# Sequence changes in a minibinder against a CoA-binding domain

The target is a CoA-binding domain from Candidatus Aminicenantes.

Target sequence: MNGARNKINEFLNEKEIAVVGASRNPAKYGNIVFKKLKSAGYLVYPVNPRADLVDGQRAYPDLASLPETVRAAVVVVPPEISEKIAAQAVAAGFRYIWFQPGAESETAISLLEAAGISVIHGTCLLVRVSP

Starting binder sequence: SEEEELLLRVASGMMGMKFGDPEKQARRVAREMKRAGFSEKEAREMLEKALRIIEEIAPEFADENKIRKVIKAFREVQ

Backbone model:
Amino acid sequence: MNGARNKINEFLNEKEIAVVGASRNPAKYGNIVFKKLKSAGYLVYPVNPRADLVDGQRAYPDLASLPETVRAAVVVVPPEISEKIAAQAVAAGFRYIWFQPGAESETAISLLEAAGISVIHGTCLLVRVSP
Amino acid sequence: SEEEELLLRVASGMMGMKFGDPEKQARRVAREMKRAGFSEKEAREMLEKALRIIEEIAPEFADENKIRKVIKAFREVQ
């Protein structure tokens, strides 16, 4: 319980957060997460290989294309895609990965944990971030 | 409190039923409540509270059918 809150707090202390699965569609889960983090004051980097722009902002095709200062990502994609994201996160040296409920993959979580990356899962960012 | 944390995890899991396999996610939520010692009546009350939280913070995810799916899973899980 306390350890899970510490991971959540550490993640939310990062100034720059990538959102994997952000899209142009404002009704999509990833777009809702993206907008919530922006309104809370984070520098937010949308990651979507199929979109050039998200909410008027340049989207990045993968984690490797992000500035090296971006060390935290929230993942809002289906589990099979989450496995690919986990491999990218290890290769790019990410420090924190938060899988939204429904995006979890045991394989992805195990890969990240074996690499020493802090993983948050089982809780939704939308209920944890203050307005 | 431990109950407040469970409520947030239940609400989180209900929101997550939008991705992947919603029945798998429903079973995870049901197991958490059963492991916490909830009766079916108490689980339904918790799910209703969680739905109200979802309605307030992310109404796009509010769906009463999620309660029925989780209760069905609650009856089935050990």

All structures here were computed rather than measured, and the effect of each change was inferred from how favorably the modelled interface was rated.

## 1. R9Y

The change R9Y, in the binder's first helix, came out behind the starting design in the prediction. The arginine had only grazed the target's H121, G122 and R128, yet with tyrosine in its place the binder could not be positioned reliably. Such light contacts do not explain the loss, although a rigid ring may be harder to accommodate here than a flexible chain. The starting sequence remained the working design.

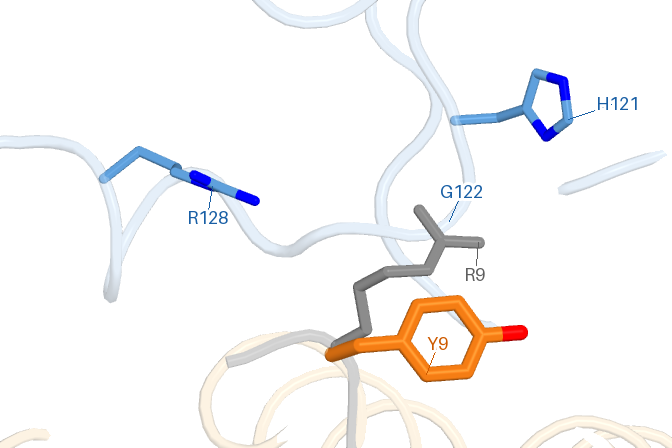
R9Y near the target's H121, G122 and R128, with the old side chain in gray, the new one in orange and the target's residues in blue. In every panel, a dashed line is a polar contact in that particular model; only those that persist from model to model count as bonds in the text.

## 2. E60L

E60L was predicted to be strongly deleterious. The glutamate, in a binder loop, had rested against I32 of the target, whereas the leucine variant had no dependable binding pose. A hydrophobic residue might seem the natural partner for isoleucine, but glutamate can offer its methylene groups to such a neighbor while keeping its polar tip in water. That mixed character may have mattered here, and E60 was kept.

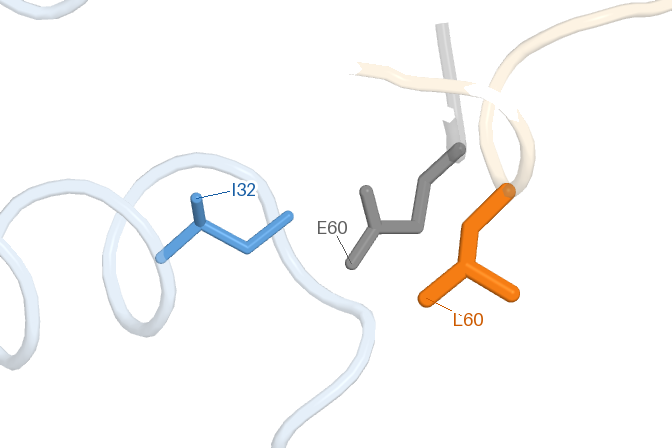
E60L beside the target's I32, with the variant laid onto the earlier design's pose.

## 3. E60Q/F61L

The paired change E60Q/F61L came out ahead in the prediction. Both loop positions kept their partners: Q60 lay against the target's I32, and L61 touched Y29 and I32 as the phenylalanine had. Elsewhere, the binder's F19 gained a contact with the target's P78.

Glutamine preserves the length and polar tip of glutamate without its charge, while leucine is a smaller hydrophobic residue than phenylalanine. The pair may have let the binder settle more closely, though neither change can be credited separately. This variant became the working design.

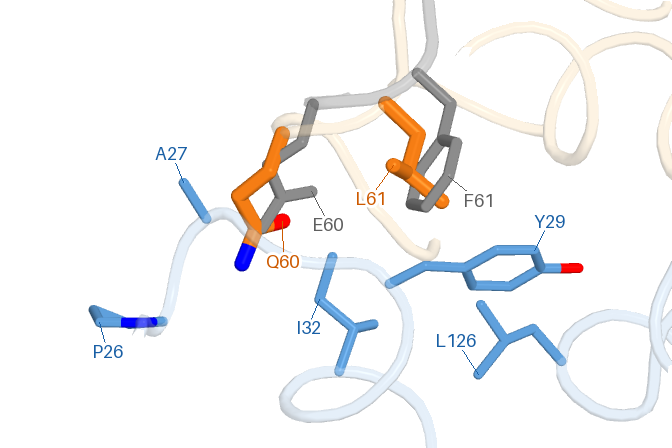
E60Q/F61L with the target's P26, A27, Y29, I32 and L126.

## 4. R28L/L61A

R28L/L61A was predicted to destabilize the complex. R28, in the binder's second helix, had formed a salt bridge with the target's E104, and leucine found no lasting partner. In the loop, A61 still reached the target's Y29 but no longer I32. A new contact between the binder's M15 and Y29 apparently did not compensate. The lost charge pair, the reduced hydrophobic coverage or both could have been responsible, and neither change was retained.

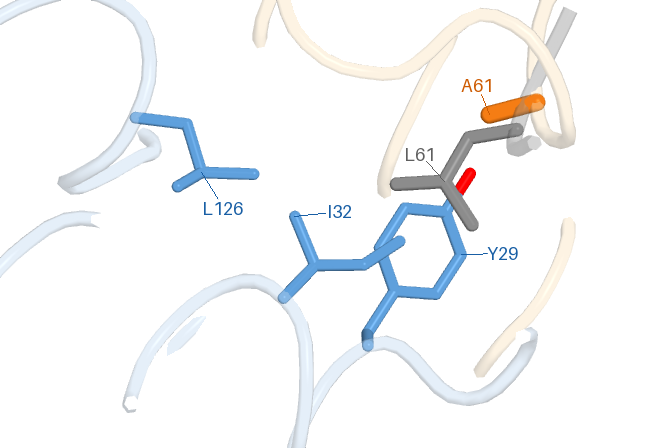
The L61A change with the target's Y29, I32 and L126.

## 5. S12Y

In the prediction, S12Y fell far behind the working design. S12, in the first helix, had sat against the target's T123 and C124, hydrogen bonding to T123 and to the backbone of C124. With tyrosine, the placement of the binder became uncertain. Both residues carry a hydroxyl, but serine holds it close to the main chain, whereas tyrosine holds it beyond a bulky ring. This close approach to a target loop probably required the smaller residue, which was kept.

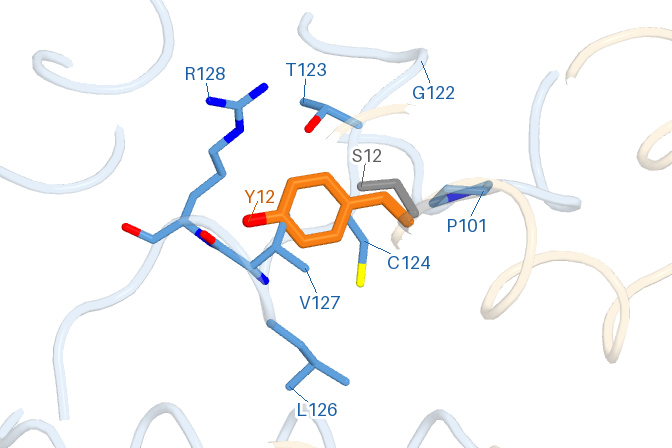
S12Y laid onto the earlier design's pose, with the target's P101, G122, T123, C124, L126, V127 and R128.

## 6. F19A

F19A was predicted to be harmful. From the first helix, the phenylalanine had reached the target's Y29, V76, V77, P78, G102 and A103, whereas alanine retained only Y29. A broad aromatic ring can cover a largely nonpolar patch assembled from separate stretches of the target chain. A methyl group presumably left much of that patch uncovered, and F19 stayed in the working design.

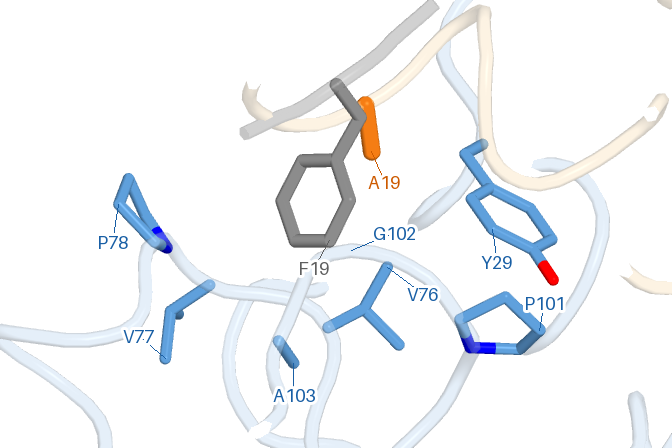
F19A with the target's Y29, V76, V77, P78, P101, G102 and A103.

## 7. A11G

Replacing alanine with glycine in A11G was predicted to destabilize the complex severely. A11 had made only marginal contact with the target's V127, but the glycine variant could not be docked with any certainty. So small a contact seems insufficient to explain the result. Alanine favors helices and glycine tends to loosen them, so the change may have disturbed the first helix, which carried much of the interface. It was not adopted.

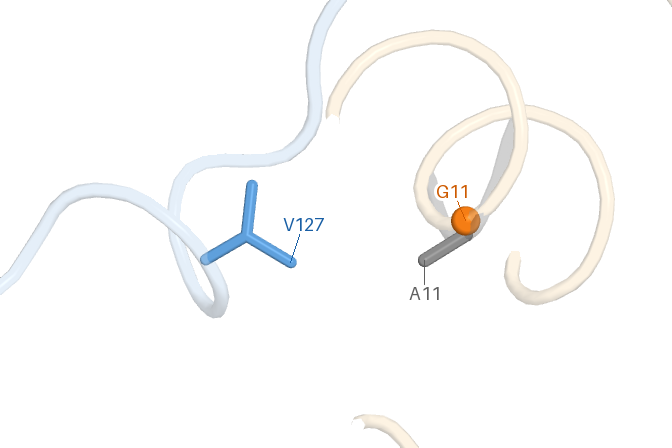
A11G next to the target's V127.

## 8. E5K

The charge reversal E5K was predicted to be highly deleterious. The binder's E5, early in the first helix, had formed salt bridges with the target's R5 and R128. Lysine made no persistent contact, and the binder's L8 also lost its hold on the target's V127 and R128. A positive charge facing these arginines probably replaced attraction with repulsion, loosening the next turn of the helix as well. The glutamate was retained.

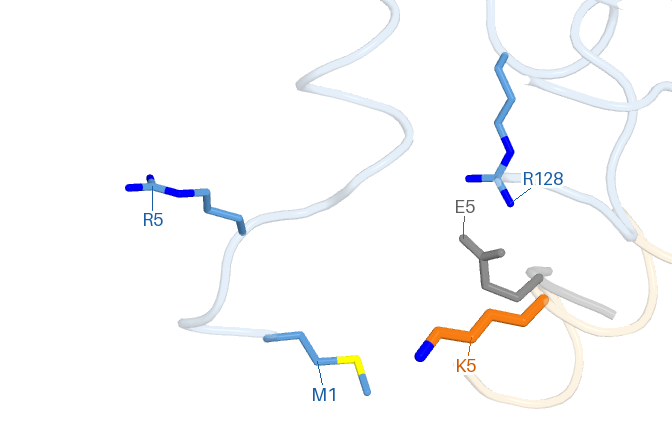
E5K with the target's M1, R5 and R128.

## 9. I57M

I57M came out behind in the prediction. The isoleucine, in the binder's third helix, had nestled against the target's L126 and V127. Methionine only brushed these residues and the target's K36. Although both side chains are hydrophobic, the compact, branched isoleucine appeared to fit this helical surface better than the longer, more flexible methionine. The working design kept I57.

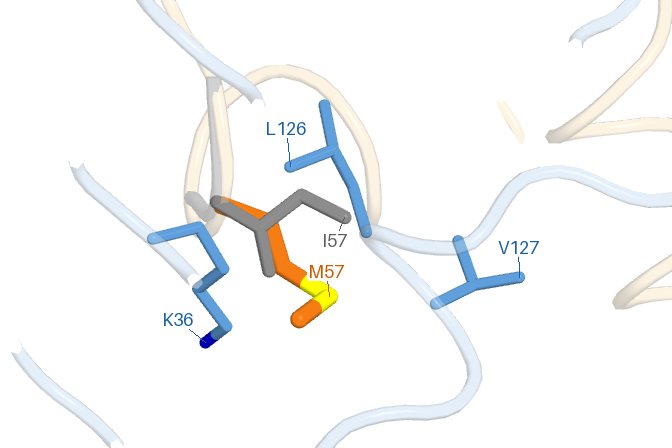
I57M with the target's K36, L126 and V127.

## 10. K66T

K66T was predicted to be beneficial. Neither lysine nor threonine at this position in the fourth helix made sustained contact with the target, so the contacts offer no explanation. An indirect effect on the binder's conformation or overall charge was possible but unproven. T66 joined Q60 and L61 in the working design.

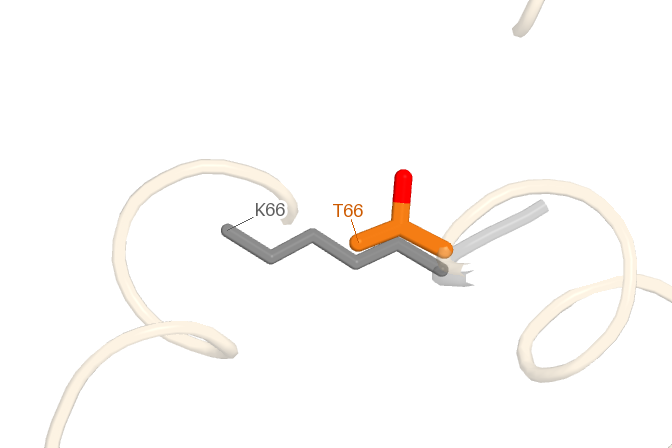
K66T, with no target residue close enough to be drawn.

## 11. L8I

The conservative change L8I was predicted to be harmful. Both side chains, projecting from the first helix, lay against the target's V127 and R128, so no lost partner accounted for the result. Isoleucine branches closer to the backbone and favors helices somewhat less than leucine, which may have made the same contacts less snug. L8 was kept.

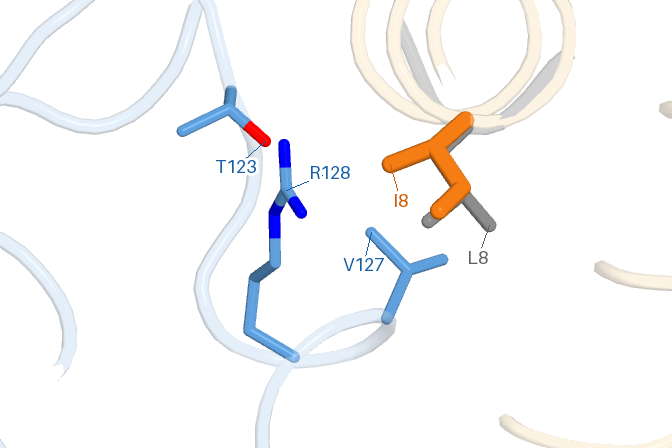
L8I with the target's T123, V127 and R128.

## 12. Q25T/A58M

Q25T/A58M came out far behind in the prediction. Q25, in the second helix, had touched the target's P101 and G102 and hydrogen bonded to E104. A58, in a binder loop, had lightly contacted the target's I32 and L126. With both changed, no trustworthy arrangement of the complex emerged. Threonine may have been too short to replace glutamine, or methionine too large for the space around alanine. The variant could not distinguish these possibilities, and both changes were discarded.

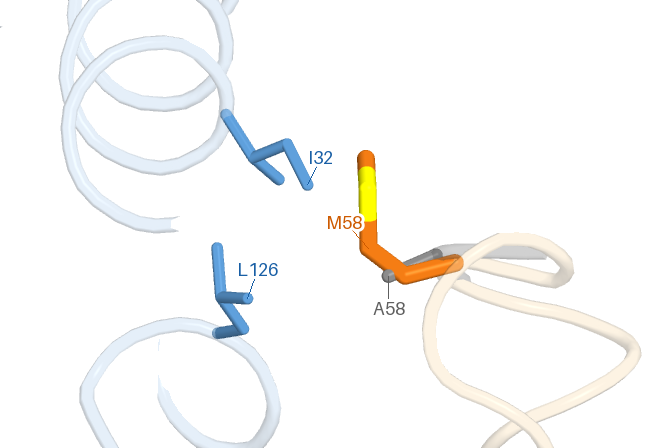
The A58M change with the target's I32 and L126.

## 13. Q25K

On its own, Q25K was predicted to be very harmful. In place of glutamine's contacts with the target's P101, G102 and E104, there was again no well-defined pose. Lysine might have been expected to pair with E104, but complementary charge did not suffice. The reach and hydrogen-bonding geometry of the neutral amide may have suited this loop, a reading also compatible with the threonine-containing variant. Q25 remained in place.

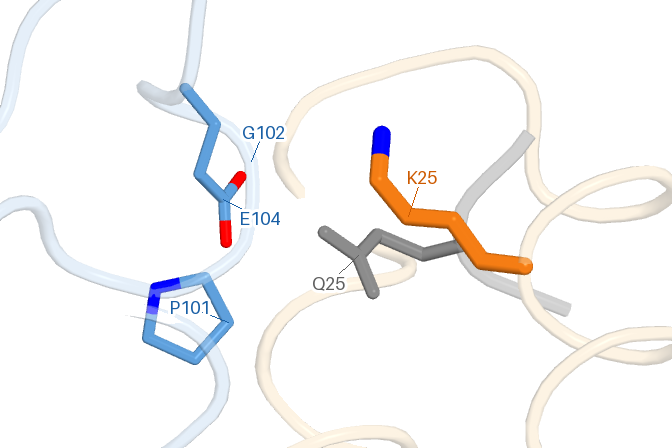
Q25K with the target's P101, G102 and E104.

## 14. M15Q

M15Q was predicted to destabilize the complex greatly. Like methionine, glutamine at this first-helix position lay against the target's C124 and L126. The partners were unchanged, so the likely difference was chemical. Methionine suits nonpolar neighbors, whereas an amide pressed against them gives up hydrogen bonds to water with little in return. The working design retained M15.

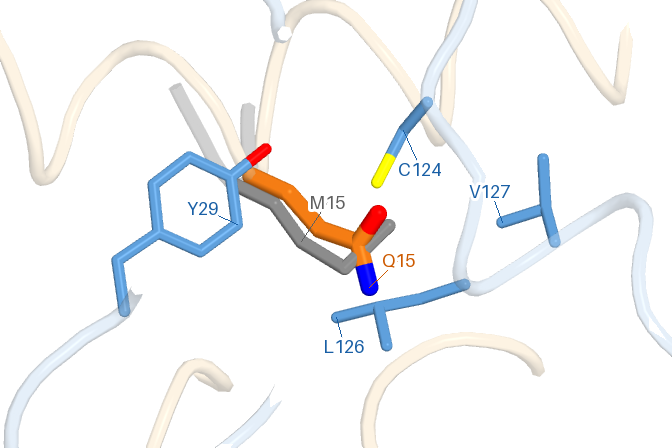
M15Q with the target's Y29, C124, L126 and V127.

## 15. G20N

G20N was predicted to be strongly beneficial. The glycine, in the loop following the first helix, had only skimmed the target's G102. Asparagine made fuller contact with G102 and formed a hydrogen bond to its backbone, while the binder's Q25 lost its contact with the target's P101.

A target glycine leaves its backbone accessible to a short polar side chain. Asparagine also tolerates many of the loop conformations that glycine adopts, so it may have added the bond with little strain. N20 was carried into the working design.

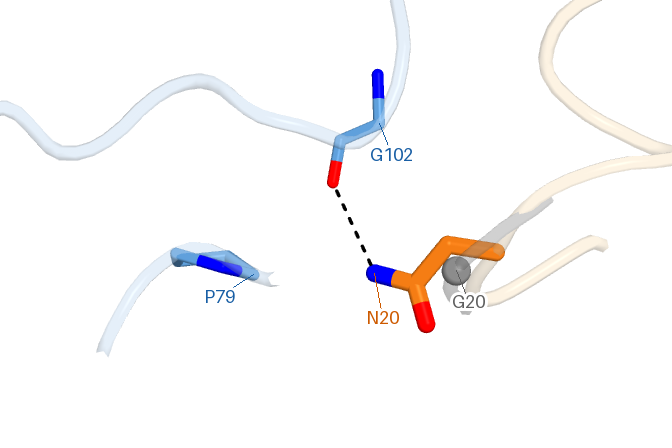
G20N with the target's P79 and G102.

## 16. N20R

With N20R, the variant fell well behind the working design in the prediction. Arginine still touched the target's G102, but the hydrogen bond to its backbone disappeared. The binder's R9 also lost a hydrogen bond to the backbone of the target's G122. Together with the glycine comparison, this suggested that the position rewarded a well-placed short polar group rather than bulk alone. N20 was kept.

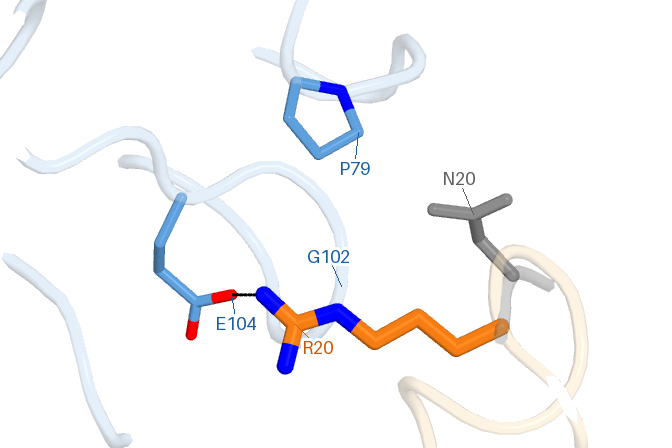
N20R with the target's P79, G102 and E104.

## 17. S12Y

S12Y, now made in a design carrying N20 and T66, was again predicted to be strongly deleterious. Serine had still been tucked against the target's T123 and C124, hydrogen bonding to T123 and the C124 backbone, and tyrosine again left the pose unresolved. The intervening changes had apparently made no room for a large ring, so S12 stayed.

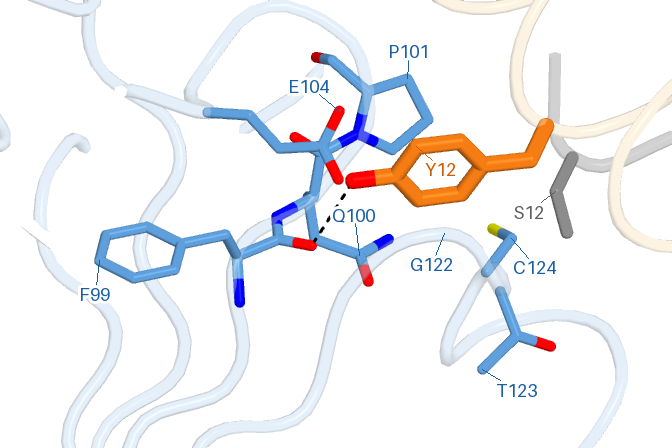
S12Y with the target's F99, Q100, P101, E104, G122, T123 and C124.

## The resulting design

The best design overall was the variant from trial 15, carrying G20N/E60Q/F61L/K66T. It came out far ahead of the starting design in the prediction, and its interface was modelled with confidence.

Final binder sequence: SEEEELLLRVASGMMGMKFNDPEKQARRVAREMKRAGFSEKEAREMLEKALRIIEEIAPQLADENTIRKVIKAFREVQ

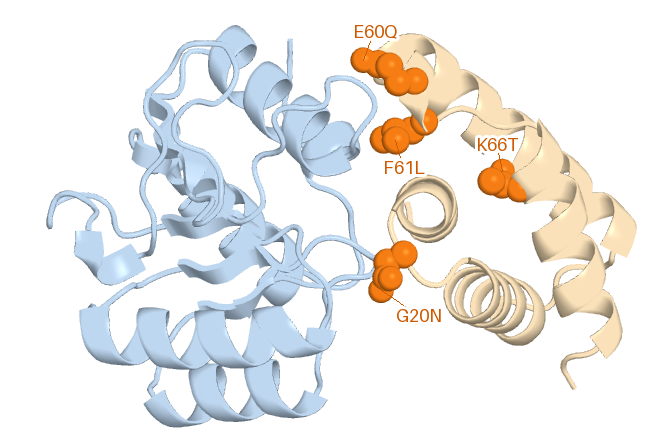
The whole final complex, with the target in pale blue, the binder in pale orange and the side chains that differ from the start as orange spheres.

## What the predictions favored for this target

The binder's first helix carried much of the modelled interface. The predictions favored an acidic residue at binder position 5 facing the target's R5 and R128, leucine at 8 against V127 and R128, methionine at 15 against C124 and L126, and a large aromatic at 19 over Y29, V76, V77, G102 and A103. Hydrogen bonds to the backbone of target loops accompanied this packing, from the binder's R9 to G122, S12 to C124 and N20 to G102. Short polar side chains were preferred at 12 and 20.

Farther along the binder, the favored arrangement placed isoleucine at 57 against the target's L126 and V127, a polar-tipped glutamine at 60 beside I32, and leucine at 61 against Y29 and I32, although the last two were introduced only together. A11 and Q25 appeared worth preserving, and T66 was predicted to help for reasons the contacts did not reveal.

The predictions disfavored lysine at binder positions 5 and 25, tyrosine at 9 and 12, glycine at 11, a polar amide at 15, alanine at 19, arginine at 20 and leucine at 60. Even exchanges between hydrophobic residues at 8 and 57 were predicted to be harmful, suggesting that this target called for the appropriate side-chain shape as well as the appropriate polarity.